Edits to an antibody Fv directed at human RBM12

The starting design was an antibody Fv that sat with its VH and VL loops against a short stretch of strands and a connecting loop in human RNA-binding protein 12 (RBM12). All structures and changes in binding described here were computed, not measured. Residues are numbered sequentially along each chain, not by an antibody scheme.

Target: FCVYLKGLPFEAENKHVIDFFKKLDIVEDSIYIAYGPNGKATGEGFVEFRNEADYKAALCRHKQYMGNRFIQVHPITK

Starting design: VH: QVQLVQSGAEVKKPGASVKVSCKASGYTFTSYYMNWVRQAPRQGLEWMGMINPSEGETRLNQKFKDRVTMTRDTSTSTVYMELSSLRSEDTAVYYCARSYWDTGSYYFDYWGQGTLVTVSS VL: DIVMTQTPLSLSVTPGQPASISCRSSESLLYTDGETYFYWYLHKPGQPPQLLIYEVSNRFSGVPDRFSGSGSGTDFTLKISRVEAEDVGVYYCMQSIELPYTFGGGTKVEIK

This is the structural model for those sequences.
Amino acid sequence: FCVYLKGLPFEAENKHVIDFFKKLDIVEDSIYIAYGPNGKATGEGFVEFRNEADYKAALCRHKQYMGNRFIQVHPITK
Amino acid sequence: QVQLVQSGAEVKKPGASVKVSCKASGYTFTSYYMNWVRQAPRQGLEWMGMINPSEGETRLNQKFKDRVTMTRDTSTSTVYMELSSLRSEDTAVYYCARSYWDTGSYYFDYWGQGTLVTVSS
Amino acid sequence: DIVMTQTPLSLSVTPGQPASISCRSSESLLYTDGETYFYWYLHKPGQPPQLLIYEVSNRFSGVPDRFSGSGSGTDFTLKISRVEAEDVGVYYCMQSIELPYTFGGGTKVEIK
Repeated sequence: FCVYLKGLPFEAENKHVIDFFKKLDIVEDSIYIAYGPNGKATGEGFVEFRNEADYKAALCRHKQYMGNRFIQVHPITK
Repeated sequence: QVQLVQSGAEVKKPGASVKVSCKASGYTFTSYYMNWVRQAPRQGLEWMGMINPSEGETRLNQKFKDRVTMTRDTSTSTVYMELSSLRSEDTAVYYCARSYWDTGSYYFDYWGQGTLVTVSS
Repeated sequence: DIVMTQTPLSLSVTPGQPASISCRSSESLLYTDGETYFYWYLHKPGQPPQLLIYEVSNRFSGVPDRFSGSGSGTDFTLKISRVEAEDVGVYYCMQSIELPYTFGGGTKVEIK
């Protein structure tokens, strides 16, 4: 039960992802924040949820704000 | 047809509070952020904040500190903006405006007619 | 906060002539999704503001094709190819990449 994140702030850290999905049962060690070949954050990431109910709730947080910027939450395509 | 209808003009004294309403119709009320934007005389537009009507979460412009409260009533499809500790510089027309967020953009596609709030001593 | 700076402050235009309005942002409005969160609004006398252009160059529904937007990053332009009497009002640029949302100071367009 994984989601794909877009639009993460440049300063985003695992703690910001945890707070964004507060009250949901996330797999904290699954949190991934992507960096490009130049070492700069791309604004992408992903995270896993322990159950389907929390996964569905996570998708409903699409375009909600992390700090002063909204982020996108998408289902993962295999 | 989308409509945003605001409450009528108000006259207040410094230190009082004002509560402006914005009743929405013609769309799914809980699916779109509602914003408040004001314009003081001879000045530009200023964003005050927004509310997510489904959960009631707000994001407020820090400029207004703790003076602004935004609420909603989903049973009447109405949002409210309350501004407290009024000052003369709060004299302005206050607009509600709906955010459009299809494709990831946040822009104001529909606006209420505006509510004049006059603060005079 | 992102500062939006409009020029000129006012324009007086002969009907049928072109007009051009500039807006600069203090930071890039290009987001990590490849989109640019920049908009133009028109505030006509006696009406609420109305959206003209979203995401730099896309005309909102019902906006005449004499309005065009362009730009990238921090520099943006609204052009009116032939100004008509109904185009009178104050034009505002806005950004929505970051809270608080901010507007430019406005450009008043009048008919000579």

Target Tyr65 lay at the center of the interface, where VH Met50, Arg59 and Tyr106 and VL Leu99 pressed against it and VL Tyr101 hydrogen-bonded to it. Target Phe70 was covered by VH Tyr106 and VL Tyr31 and Tyr37, while target Arg69 rested against VL Ile97 and formed a salt bridge with VL Glu98. Hydrogen bonds from VH Arg59 and Tyr106 and from VL Tyr31 and Leu99 held the target backbone.

Round 1 put histidine in place of VH Asn52 and glycine in place of VH Tyr100. The predicted effect was favorable for binding, and the variant became the parent, the design on which further edits were made. Histidine only grazed target Gln64, as asparagine had, and neither residue at VH position 100 kept contact with the target. Removing the tyrosine ring may have let CDR-H3 settle differently, but the contacts did not explain the gain, and neither edit was tested alone.

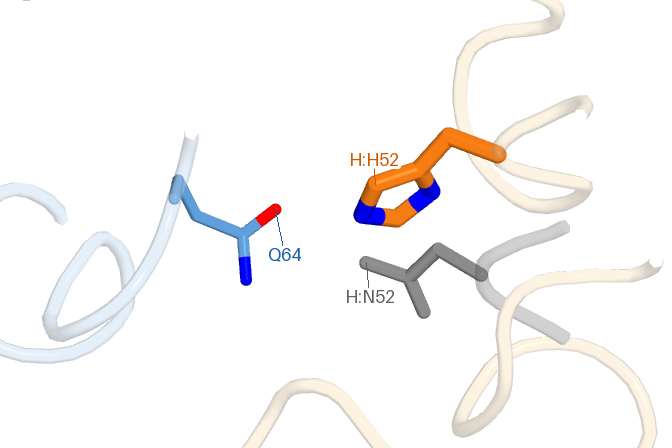
Histidine in place of VH Asn52 near target Gln64, with the old side chain gray, the new one orange and the target residue blue. Each close-up shows one of several predicted models, with close polar atoms joined by dashes; the text follows the consensus of the predictions, so the two can differ.

Round 2 placed glutamine at VH Glu55 and isoleucine at VL Tyr101. In the modelled complex this was an affinity-reducing change, and the parent was kept. Glutamine brushed target Arg61 and Gln64, where glutamate had made no lasting contact. Isoleucine, which has no hydroxyl, lost the hydrogen bond to target Tyr65, although the backbone of VL Ser96 gained one. VH Glu57 also came close to the similarly charged target Asp19. The missing tyrosine and this repulsion were both plausible causes.

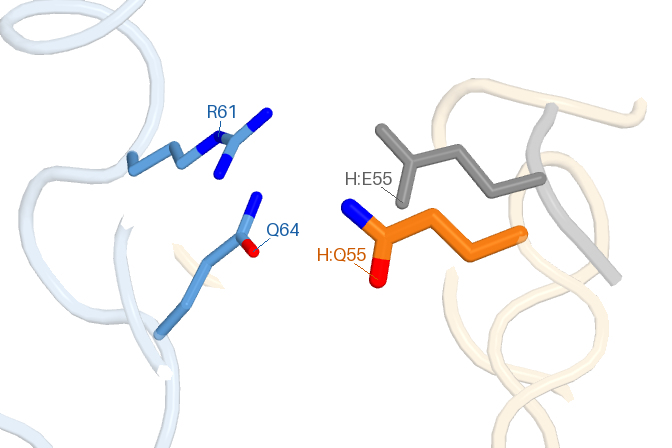
Glutamine in place of VH Glu55, with target Arg61 and Gln64.

Round 3 put isoleucine in place of VH Arg59 and glutamine in place of VL Leu99. The predicted advantage went to the parent by a wide margin. Arginine had lain against target Tyr65 and hydrogen-bonded to the backbone there and at Gly67, while leucine had covered target Tyr65 and Asn68. The variant could not be placed reliably on the target, so its contacts were unknown. An isoleucine side chain cannot form hydrogen bonds, and glutamine is much more polar than leucine, so either edit could have undermined the site.

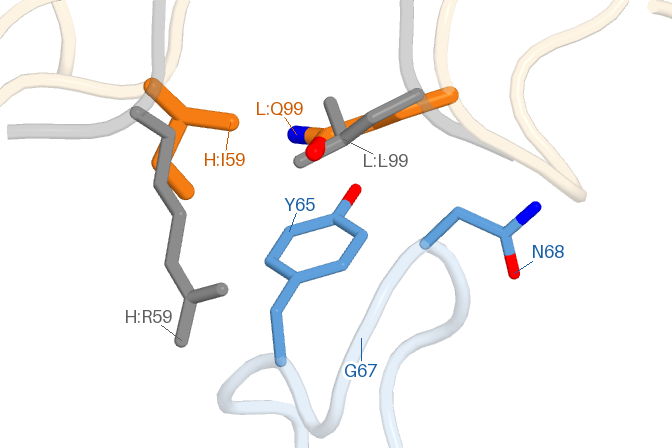
Isoleucine in place of VH Arg59 and glutamine in place of VL Leu99, with target Tyr65, Gly67 and Asn68.

Round 4 put glutamine in place of VH His52 and threonine in place of VH Ser105. This variant was predicted to be a stronger binder and became the parent. The faint contact of histidine with target Gln64 disappeared, and VH position 105 stayed clear of the target. Elsewhere, VH Trp101 gained a hydrogen bond to target Gln64, and VL Thr32 settled against target Lys6. The benefit therefore appeared indirect, perhaps because Gln64 became more accessible to the tryptophan.

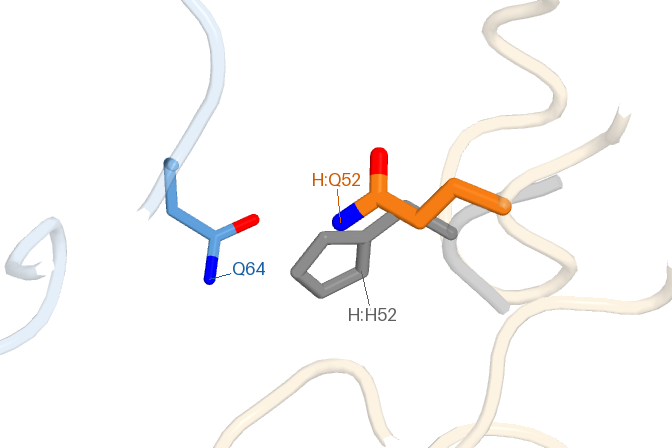
Glutamine in place of VH His52, with target Gln64.

Round 5 tested leucine in place of VL Glu55 and glycine in place of VL Val56. The computed effect was neutral for binding, and the parent stayed. Neither CDR-L2 position engaged the target before or after. The VH Gly104 backbone and VL Tyr31 gained contact with target Lys63, and VL Glu27 paired with target Arg69, but VH Trp101 lost its hold on target Gln64. These shifts may have cancelled.

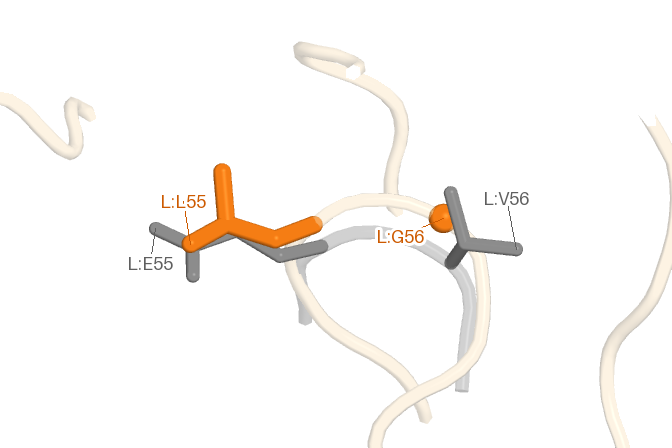
Leucine in place of VL Glu55 and glycine in place of VL Val56.

Round 6 put tyrosine in place of VH Trp101 and alanine in place of VL Phe60. The change was predicted to be affinity-neutral and was not retained. Tyrosine kept the packing and backbone hydrogen bond with target Gln64 but lost the tryptophan's side-chain bond, while VL position 60 remained off the interface. VL Thr32 no longer leaned on target Lys6. In possible compensation, VH Tyr106 bonded to target Gln64 and lay against Lys63, and VH Glu57 formed a salt bridge with target Lys22.

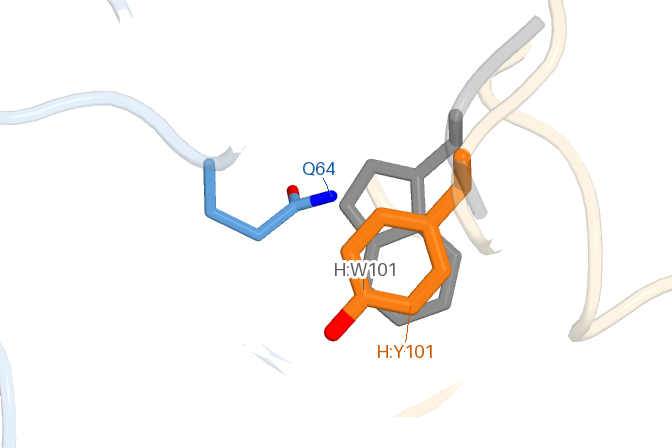
Tyrosine in place of VH Trp101, with target Gln64.

Round 7 introduced glutamate in place of VH Thr105. Against the parent, predicted binding was a tie, and the parent was kept. Neither side chain held on to the target. The backbone of neighboring VH Gly104 gained a hydrogen bond to target Lys63, while packing was lost between VL Thr32 and target Lys6 and between VL Ile97 and target Arg69.

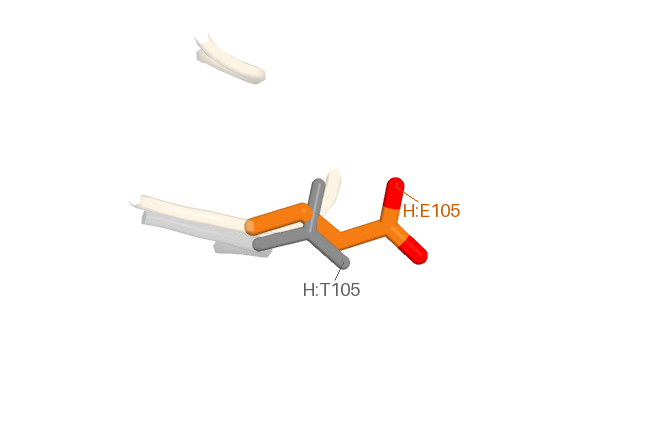
Glutamate in place of VH Thr105.

Round 8 put histidine in place of VL Leu99. The variant was a weaker predicted binder than the parent and was set aside. Like leucine, histidine lay against target Tyr65 and Asn68 and made a backbone-to-backbone hydrogen bond with Asn68. However, VH Met50 no longer rested on target Tyr65, nor VL Glu98 on target Arg69. The flat, polar ring probably fitted less well than the branched hydrocarbon and disturbed its neighbors.

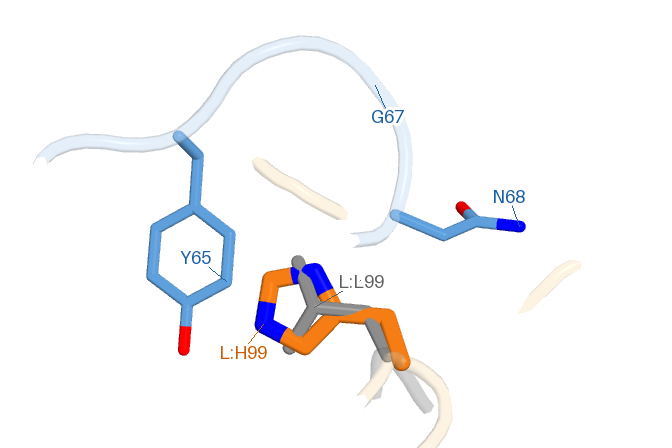
Histidine in place of VL Leu99, with target Tyr65, Gly67 and Asn68.

Round 9 combined glutamate in place of VH Thr105 with leucine in place of VL Glu55. The predicted effect was slightly favorable for binding, and both edits passed into the parent. Neither position had a stable target contact before or after. The VH Gly104 backbone bonded to target Lys63, which lost its salt bridge with VL Asp33. The same backbone bond had appeared without a net benefit in rounds 5 and 7, so the contacts left this small gain unexplained.

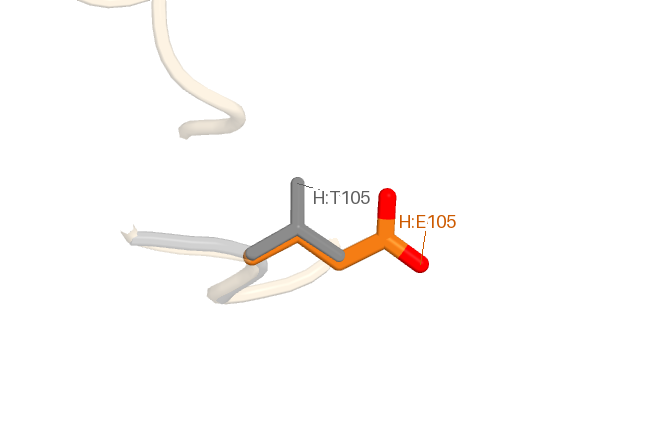
Glutamate in place of VH Thr105.

Round 10 put tyrosine in place of VL Leu55, glycine in place of VL Val56 and alanine in place of VL Phe60. In the modelled complex the change was affinity-neutral, and the parent stood. Tyrosine just reached target Lys63, which leucine had not, and the other two positions stayed out of contact. CDR-L2 seemed peripheral enough to accept very different side chains.

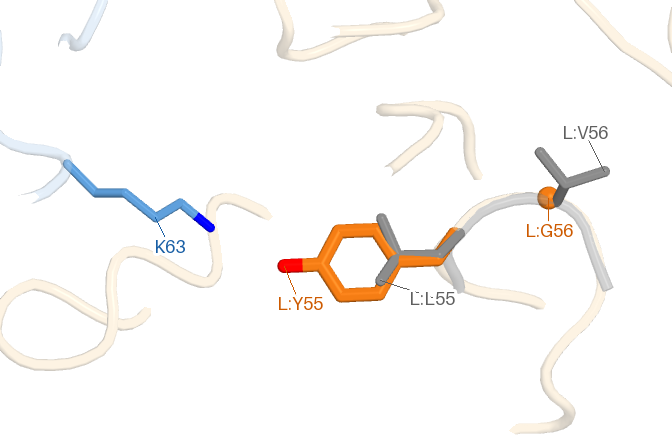
Tyrosine in place of VL Leu55 and glycine in place of VL Val56, with target Lys63.

Round 11 tested tyrosine in place of VH Trp101 on its own. Variant and parent tied in predicted binding, so the edit was not kept. Tyrosine again preserved the packing and backbone bond with target Gln64 without the side-chain bond, and VH Arg59 lost its bond to the backbone of target Tyr65. This isolated edit suggested that either aromatic ring could cover Gln64 adequately.

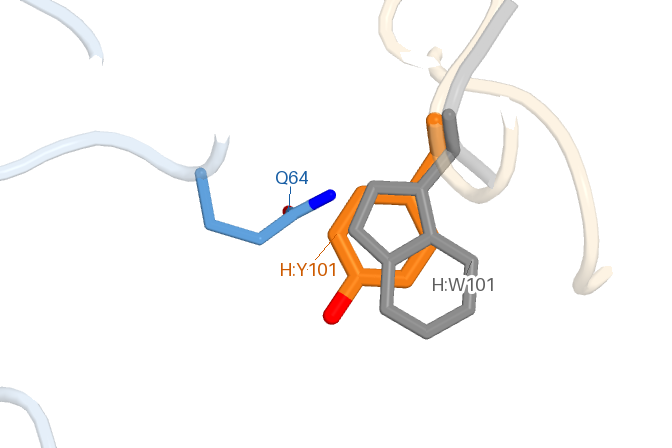
Tyrosine in place of VH Trp101, shown with target Gln64.

Round 12 paired tyrosine in place of VH Trp101 with glycine in place of VL Val56. The variant was computed to be about as effective a binder as the parent, which remained. Contacts shifted as in round 11, and VL Ile97 also drew away from target Arg69. VL position 56 engaged the target with neither residue, consistent with its tolerance of glycine.

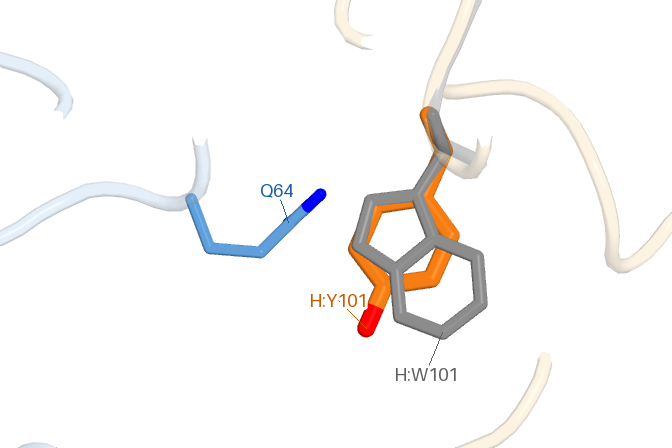
Target Gln64 and tyrosine in place of VH Trp101.

Round 13 repeated tyrosine in place of VH Trp101 and alanine in place of VL Phe60, now on the parent from round 9. The predicted effect was neutral for binding, and neither edit was carried forward. Tyrosine still lay against target Gln64, but kept the side-chain hydrogen bond and lost the backbone one. VL Asp33 regained its salt bridge with target Lys63, and VL position 60 stayed uninvolved. The exact form of the bond to Gln64 appeared to matter little.

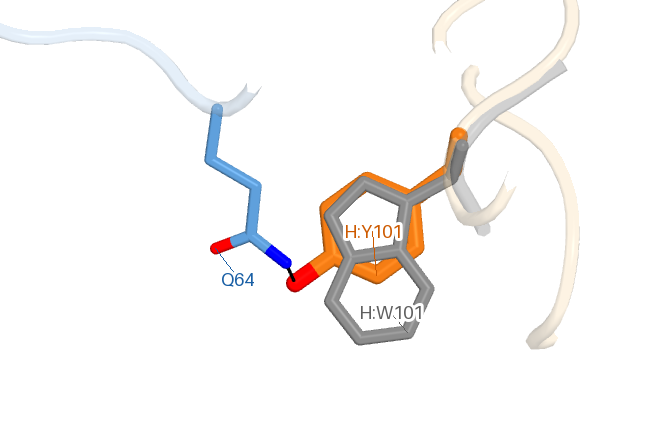
Tyrosine in place of VH Trp101, beside target Gln64.

Round 14 put aspartate in place of VL Thr32 and lysine in place of VL Leu99. The parent held a large predicted advantage and was retained. Threonine had hydrogen-bonded to target Gln72 and, through its backbone, to target Lys6, while leucine had fitted against target Tyr65 and Asn68. No dependable arrangement of the new complex emerged. A charge at the leucine's packing site was a likely cause, in line with rounds 3 and 8, although aspartate may also have contributed.

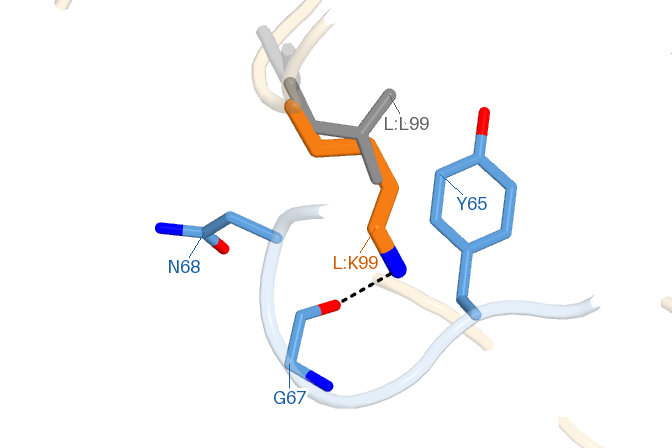
Lysine in place of VL Leu99, with target Tyr65, Gly67 and Asn68.

The best design overall came from round 9 and differed from the start by VH Gln52, Gly100 and Glu105 and VL Leu55. It was predicted to bind far better than the starting design, and its interface was modelled with moderate confidence.

Final design: VH: QVQLVQSGAEVKKPGASVKVSCKASGYTFTSYYMNWVRQAPRQGLEWMGMIQPSEGETRLNQKFKDRVTMTRDTSTSTVYMELSSLRSEDTAVYYCARSGWDTGEYYFDYWGQGTLVTVSS VL: DIVMTQTPLSLSVTPGQPASISCRSSESLLYTDGETYFYWYLHKPGQPPQLLIYLVSNRFSGVPDRFSGSGSGTDFTLKISRVEAEDVGVYYCMQSIELPYTFGGGTKVEIK

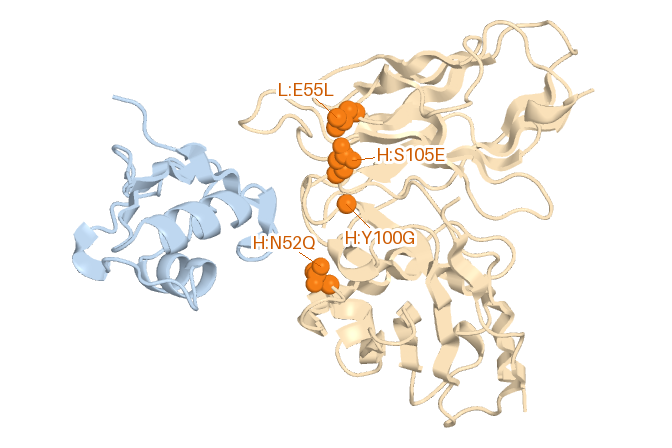
The whole final complex, with the target pale blue, the binder pale orange and the side chains that differ from the start as orange spheres.

The predictions favored a binder that enclosed target Tyr65 and Phe70 and hydrogen-bonded to the nearby backbone. Around Tyr65, this meant nonpolar VL Leu99 and VH Met50, the hydroxyl of VL Tyr101 and the long hydrogen-bond donor VH Arg59. Around Phe70, it meant the aromatic rings of VH Tyr106 and VL Tyr31 and Tyr37, although these were never varied. Acidic VL Glu98 and VH Glu55 met target Arg69 and Lys23 respectively, small polar VL Thr32 met target Gln72, and either tryptophan or tyrosine at VH position 101 suited target Gln64. The predicted gains came from positions without stable target contacts, probably through adjustments of the loops. The predictions disfavored polar or charged replacements for VL Leu99 and, on the evidence of paired edits only, the removal of VH Arg59, VL Tyr101 or VL Thr32.